The target was a PAS domain-containing protein from Bacilli, possibly just one domain of it. Its binding site consisted mostly of loops, including a proline-containing stretch, with aromatic and charged side chains nearby.

Target sequence: MNEKERYQMLCLVEQSYKHWTEEQLPTPLLEKKDRLRWLDEQSPYGLLVQNTNAEPFFIYANKQAQNIFGYNLEEFLSIPSRKSAPPQKQKDRNLMLENVAMNGISTNYYGTRIDKQGKLFEIEKGIIWKLINESGALIGTAALIYISKV

Starting minibinder, 79 residues: MKELKKKFNLLQSVFVKEFQAYIKKNPNLTKNQQTKVFQFAYEYLKKAFKESGGKLTAEDVKEIMKSLFESEEVKKLVQ

Structure prediction before any mutation:
Amino acid sequence: MNEKERYQMLCLVEQSYKHWTEEQLPTPLLEKKDRLRWLDEQSPYGLLVQNTNAEPFFIYANKQAQNIFGYNLEEFLSIPSRKSAPPQKQKDRNLMLENVAMNGISTNYYGTRIDKQGKLFEIEKGIIWKLINESGALIGTAALIYISKV
Amino acid sequence: MKELKKKFNLLQSVFVKEFQAYIKKNPNLTKNQQTKVFQFAYEYLKKAFKESGGKLTAEDVKEIMKSLFESEEVKKLVQ
């Protein structure tokens, strides 16, 4: 996934977040190109996107998400998004995704995730929203995540 | 309601700038420590804005964040 593709995805992430919340993602006051680079490389929160496949795959992860899960971008793009949660939590994850499908956004999401090494960790205050294009078509689902102490 | 959200968006930018100054001053923090401080301080800002009835100024946010980043609560997060 090259820089242009990552920045196109982040434009959609920002635009859709603003659509559902009427707020901007917490970023420095920067011109668009520098803001997208900050979201991709510098932001202290993880950003993830999954596609709309029947079995969704990750299609984007920023550097912080890569650090949190221990996958590089190429590895992230090769796994189903369900692999980020342990088997015992798949029902809870599915209920959250159904809520996002119905409402467009979910805030204050708390959930158990699993990293590349099999280590469990908790996310707190997660935000999950539909990605829609200018036509209103669903492109995928975005997540903003923090980790808690474990 | 849209004016309050526009005002909060501006204050978010002020907050992130103060956070960037904090991490620059504290270069030994790990990425995980930086994330914990960011999450704590951002939640603090949201609560303070709501409790003020949306009346916080950019200068209020700068003063709040500088004090918060020097607080015992933040020091415990980075231990």

However plausible they seem, all structures and binding effects here were computed, not measured. Residues belong to the binder unless labelled as the target's.

## Variant 1: K5R + T35N + Q39D

Lys5, in helix 1, hydrogen-bonded to the backbone of target Thr21 and lay against target Glu22 and Glu23. In helix 2, Thr35 hydrogen-bonded to the target's Gln64 and Pro44 backbone, while Gln39 touched target Tyr146. The combination was predicted to weaken binding. It gave no reliable pose, leaving the cause unclear.

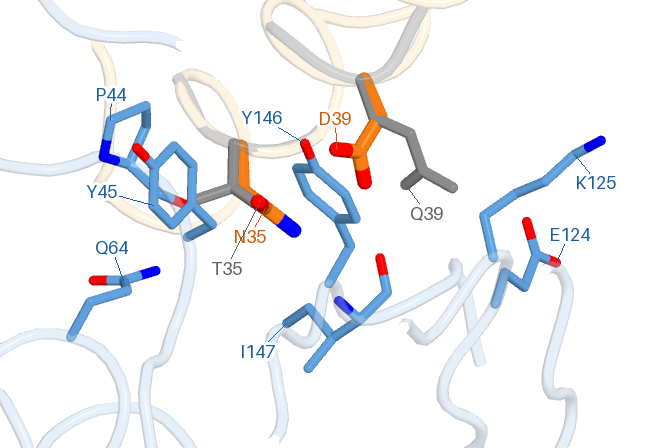
T35N and Q39D laid onto the earlier pose near target Pro44, Gln64 and Tyr146, with old side chains gray, new ones orange and target residues blue. Only one of the repeated predictions is pictured each time, with dashes for its possible hydrogen bonds; the text goes by what most predictions agree on, which may be fewer bonds.

## Variant 2: S13N + F38Y + Q39I

Ser13 grazed target Thr27 and Leu29, Phe38 nestled among target Pro26, Pro44, Tyr45 and Tyr146, and Gln39 also met that last tyrosine. The calculation disfavored this variant and could not place it confidently. An added hydroxyl at 38 may have suited that largely nonpolar patch poorly.

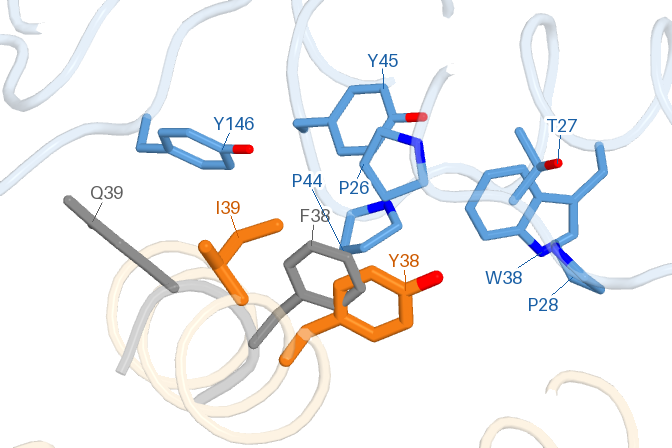
F38Y and Q39I beside target Pro26, Pro44, Tyr45 and Tyr146.

## Variant 3: K17D

Lys17, in helix 1, had no lasting target contact. Aspartate was predicted to strengthen binding greatly, and this became the best design so far. Asp17 rested against target Leu29 and hydrogen-bonded to its backbone, while Ser13 gained a bond to the backbone of target Thr27. A short carboxylate can accept a hydrogen bond from a backbone NH, which lysine's amine cannot, and this probably secured the loop.

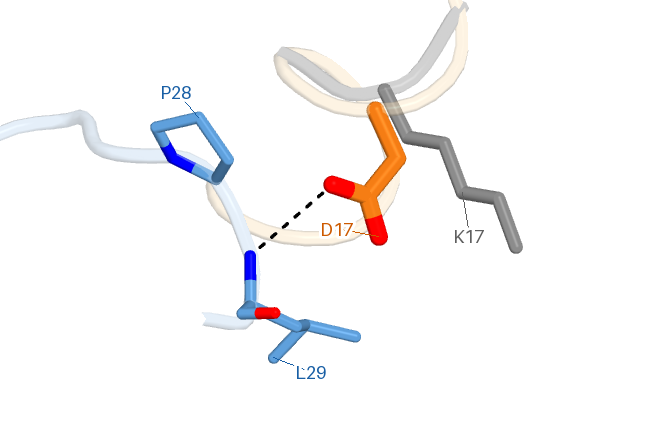
K17D beside target Pro28 and Leu29.

## Variant 4: L10M + V16L + E43W

Leu10 brushed target Leu29, Val16 fitted against target Pro26, Thr27, Pro28 and Trp38, and Glu43 touched target Lys125. These mutations were predicted to impair binding severely. No dependable pose emerged, though crowding at the closely surrounded position 16 was one possible cause.

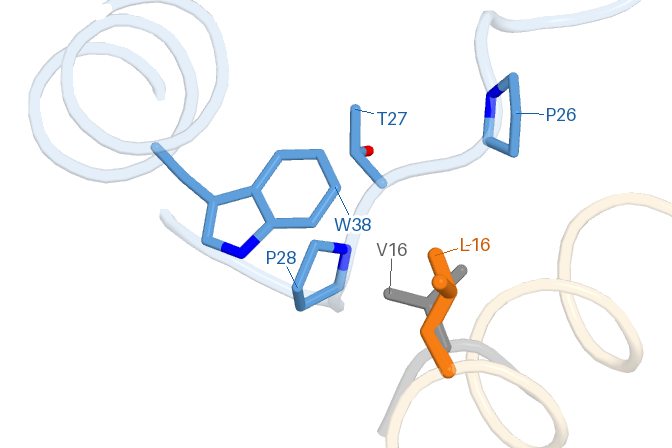
V16L among target Pro26, Thr27, Pro28 and Trp38.

## Variant 5: Q33E + T35A + A48L

Of these helix 2 residues, only Thr35 had steady contacts, its hydrogen bonds to target Pro44 and Gln64. Predicted binding was essentially unchanged, and the variant was not kept. Ala35 lost those bonds, while Lys5 gained a salt bridge to target Glu23. Either the bonds were worth little or other changes compensated.

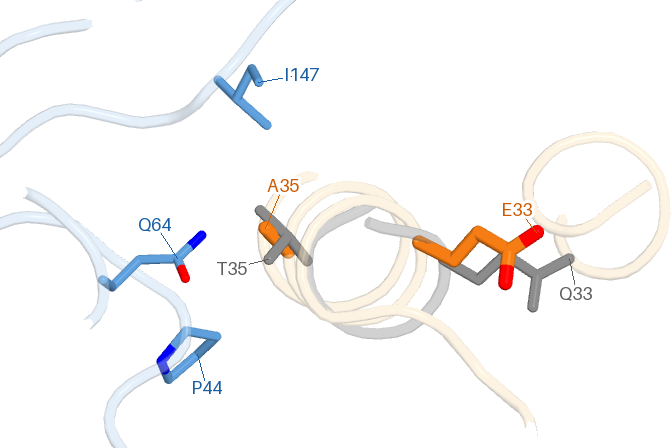
T35A and Q33E near target Pro44, Gln64 and Ile147.

## Variant 6: K5R + D17E + Q39F

Lys5 lay along target Thr21 to Glu23, Asp17 held target Leu29, and Gln39 touched target Tyr146. The set was disfavored by the calculation. Arg5 formed a salt bridge with target Glu22 but lost lysine's other contacts, Glu17 kept the backbone bond, and Phe39 reached target Lys125 and Tyr146. These reasonable-looking contacts did not explain the decline.

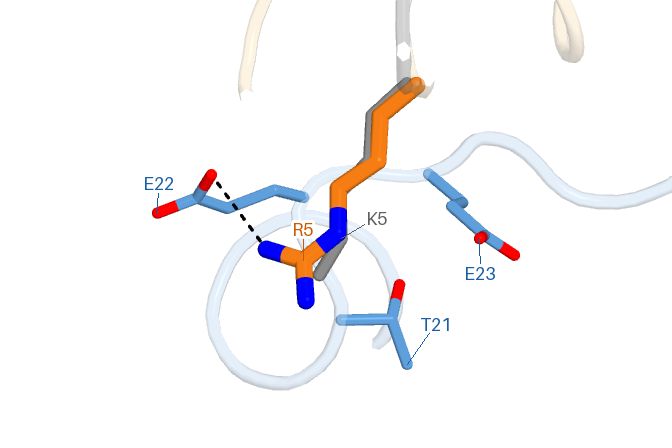
K5R beside target Thr21, Glu22 and Glu23.

## Variant 7: T35A

This time Thr35, the partner of target Pro44 and Gln64, was changed alone. The calculation favored alanine, and it was carried forward. Ala35 only skimmed target Pro44, Gln64 and Tyr146, so no new contact accounted for the gain. Alanine's helix-forming tendency may have helped, or threonine's bonds may not have repaid the cost of shedding water. The other mutations in variant 5 had apparently masked this benefit.

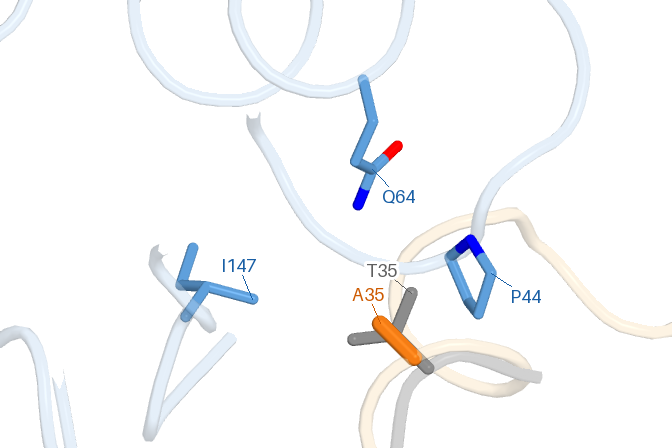
T35A near target Pro44, Gln64 and Ile147.

## Variant 8: K2L + Q20F + Y42D

Lys2, in a loop, grazed target Glu22, while Gln20 leaned on target Trp38 and Tyr42 on target Pro26. Binding was predicted to weaken sharply. Leu2 and Phe20 made only glancing contacts, Asp42 made no steady ones, and Gln12 lost its bonds to the backbone of target Gln24 and Leu25. Removing the ring beside the proline was a plausible, though unisolated, cause.

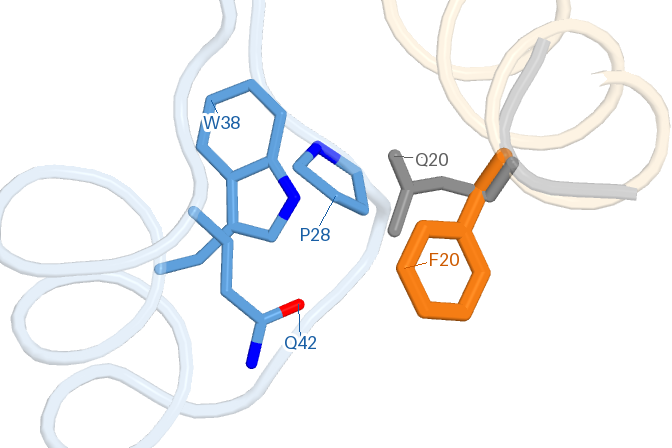
Q20F near target Pro28, Trp38 and Gln42.

## Variant 9: Q12I + F38M + Y42L

All three original residues touched target Pro26, and Gln12 also bonded to the neighbouring target backbone. The calculation strongly disfavored replacing them, and the binder's placement became uncertain. Aliphatic side chains probably could not stand in for both the aromatic faces and the hydrogen-bonding amide.

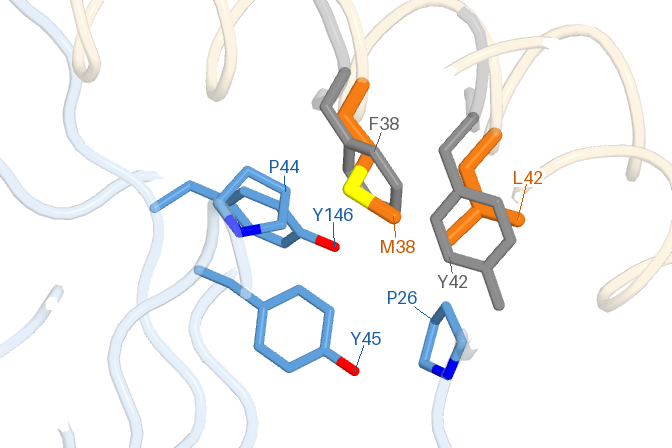
F38M and Y42L near target Pro26, Pro44, Tyr45 and Tyr146.

## Variant 10: F19W + Q39R + K46R

Phe19 rested on target Pro44 and Gln39 on target Tyr146, whereas Lys46 had no stable partner. Together the mutations were predicted to improve binding, giving a new best design so far. Trp19 and Arg39 preserved the packing, and salt bridges joined Arg39 to target Glu124 and Arg46 to target Glu23. Charge pairing may have outweighed the hydrogen bonds lost by Lys5 and Asp17, although the larger ring could also have contributed.

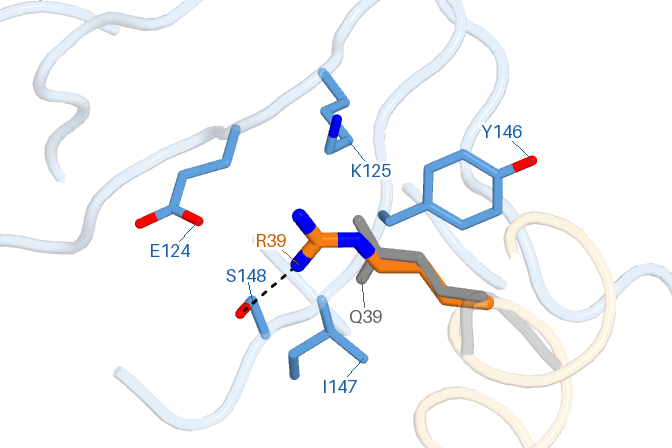
Q39R beside target Glu124, Lys125 and Tyr146.

## Variant 11: K2N + Q20V + Y42H

Lys2 still brushed target Glu22, Gln20 now hydrogen-bonded to target Trp38, and Tyr42 lay on target Pro26. This variant was favored by the calculation, and all three mutations were kept. Asn2 and Val20 hardly engaged the target, His42 retained the proline contact, and Asp17 recovered its bond to target Leu29. Unlike aspartate or leucine, histidine preserved a flat ring at 42, which may have mattered.

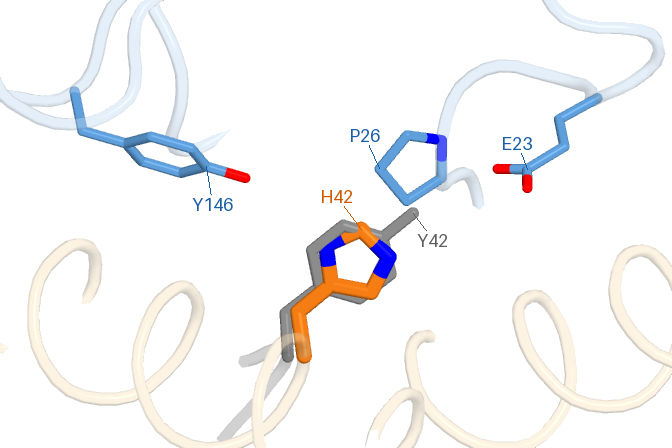
Y42H near target Glu23, Pro26 and Tyr146.

## Variant 12: Q12Y + S13Y + R39V

Gln12 and Ser13 bonded to the target backbone at Gln24 and Thr27, respectively, and Arg39 paired with target Glu124. The changes were predicted to weaken binding greatly. Without a trustworthy pose the reason was uncertain, but two bulky tyrosines may not have fitted against the loop.

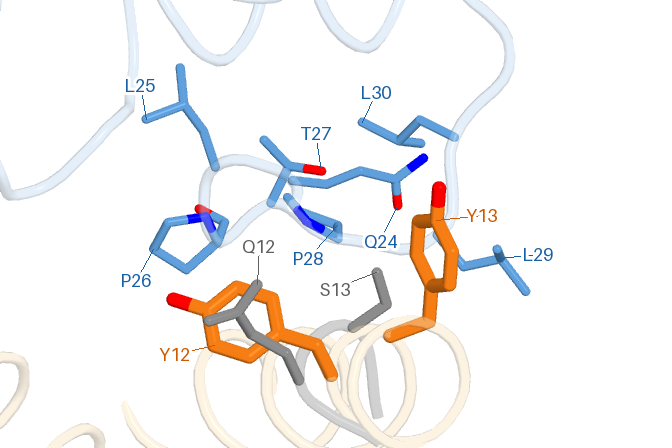
Q12Y and S13Y laid onto the earlier pose along target Gln24 to Leu30.

## Variant 13: V16N + R39H + E43Y

Val16 sat against the target's Pro26 to Pro28 stretch and Trp38, while Arg39 and Glu43 met target Glu124 and Lys125. The calculation strongly disfavored this set and found no convincing pose. Burying a polar amide at 16 could have been costly, but as in variant 4, position 43 had also become aromatic.

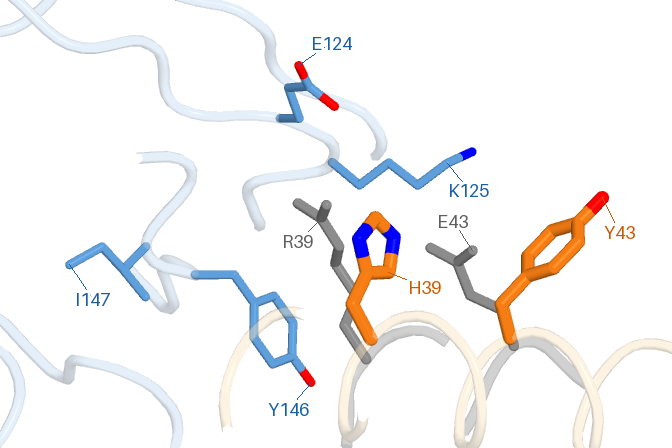
R39H and E43Y laid onto the earlier pose near target Glu124, Lys125 and Tyr146.

## Variant 14: R39V

Arg39 bridged to target Glu124 and lay against target Tyr146. Valine left predicted binding about level, so arginine stayed. Val39 kept the tyrosine contact without the salt bridge, suggesting that the bridge added little. This also pointed to the two tyrosines as the problem in variant 12.

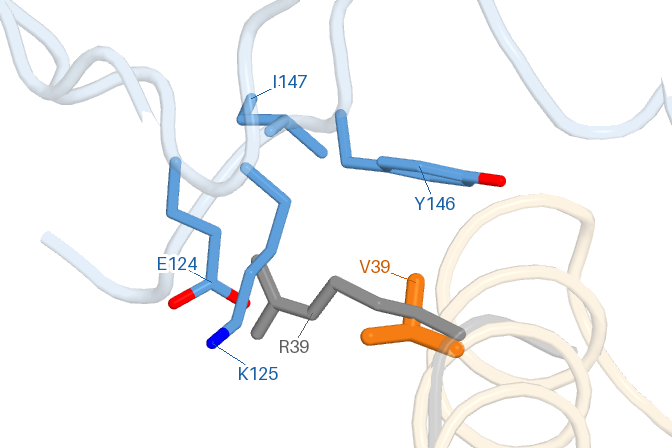
R39V beside target Glu124, Lys125 and Tyr146.

## Variant 15: K31Q + N32L + A35N

Lys31 grazed target Gln64, Asn32 skimmed target Ile147 and Lys149, and Ala35 rested on target Pro44. The calculation showed no clear preference, and the mutations were dropped. Gln31 engaged target Gln64 and Asn67, Leu32 met target Ile147, and Asn35 bonded to the backbone of target Pro44, Ile145 and Ile147. Contacts lost by Ser13, Asp17 and Glu43 may have cancelled these gains.

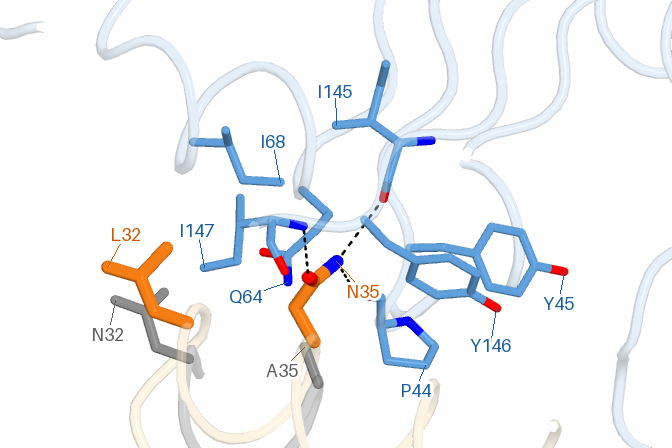
A35N and N32L near target Pro44, Ile145, Tyr146 and Ile147.

## Variant 16: D17N

Asp17 touched target Pro28 and bonded to the backbone of target Leu29. Asparagine made little difference to predicted binding and was not adopted. It kept both contacts, implying that accepting a hydrogen bond mattered more than carrying a negative charge.

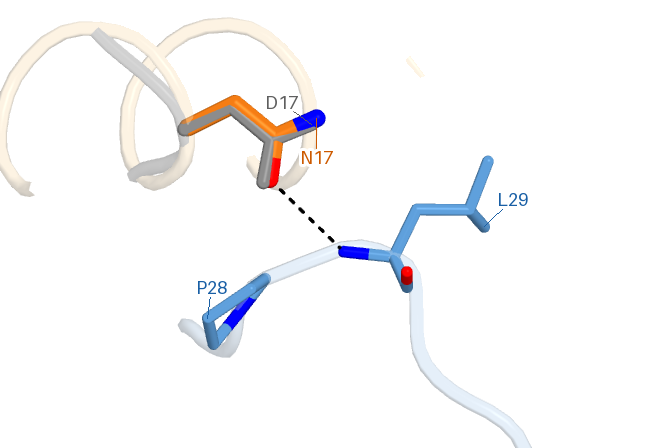
D17N beside target Pro28 and Leu29.

## What the target wanted

The best design overall was variant 11, carrying K2N + K17D + F19W + Q20V + T35A + Q39R + Y42H + K46R. It was predicted to bind far more strongly than the start, with a confidently modelled interface.

Final sequence: MNELKKKFNLLQSVFVDEWVAYIKKNPNLTKNQQAKVFRFAHEYLRKAFKESGGKLTAEDVKEIMKSLFESEEVKKLVQ

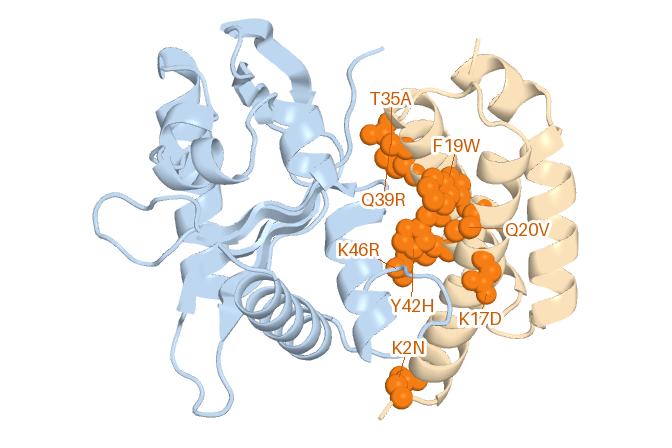
The final complex, with the target pale blue, the binder pale orange and side chains that differ from the start as orange spheres.

The predictions favored polar side chains on helix 1 that bonded to the target loop's backbone: Asn9, Gln12, Ser13 and a short acceptor, Asp or Asn, at 17. Around the target's prolines, they favored compact Val16 and rings at 19, 38 and 42. Alanine sufficed at 35, where extra hydrogen bonds brought no evident advantage. Lys5 and Arg46 complemented target Glu23, while position 39 accepted arginine or valine against target Tyr146.

The calculations disfavored variants with bulky residues at 12 and 13, a larger or polar residue at 16, tyrosine or methionine at 38, no ring at 42, or an aromatic replacing Glu43. Those mutations were only tried in combination, so each warning was less certain than the lessons from single mutations at 17, 35 and 39.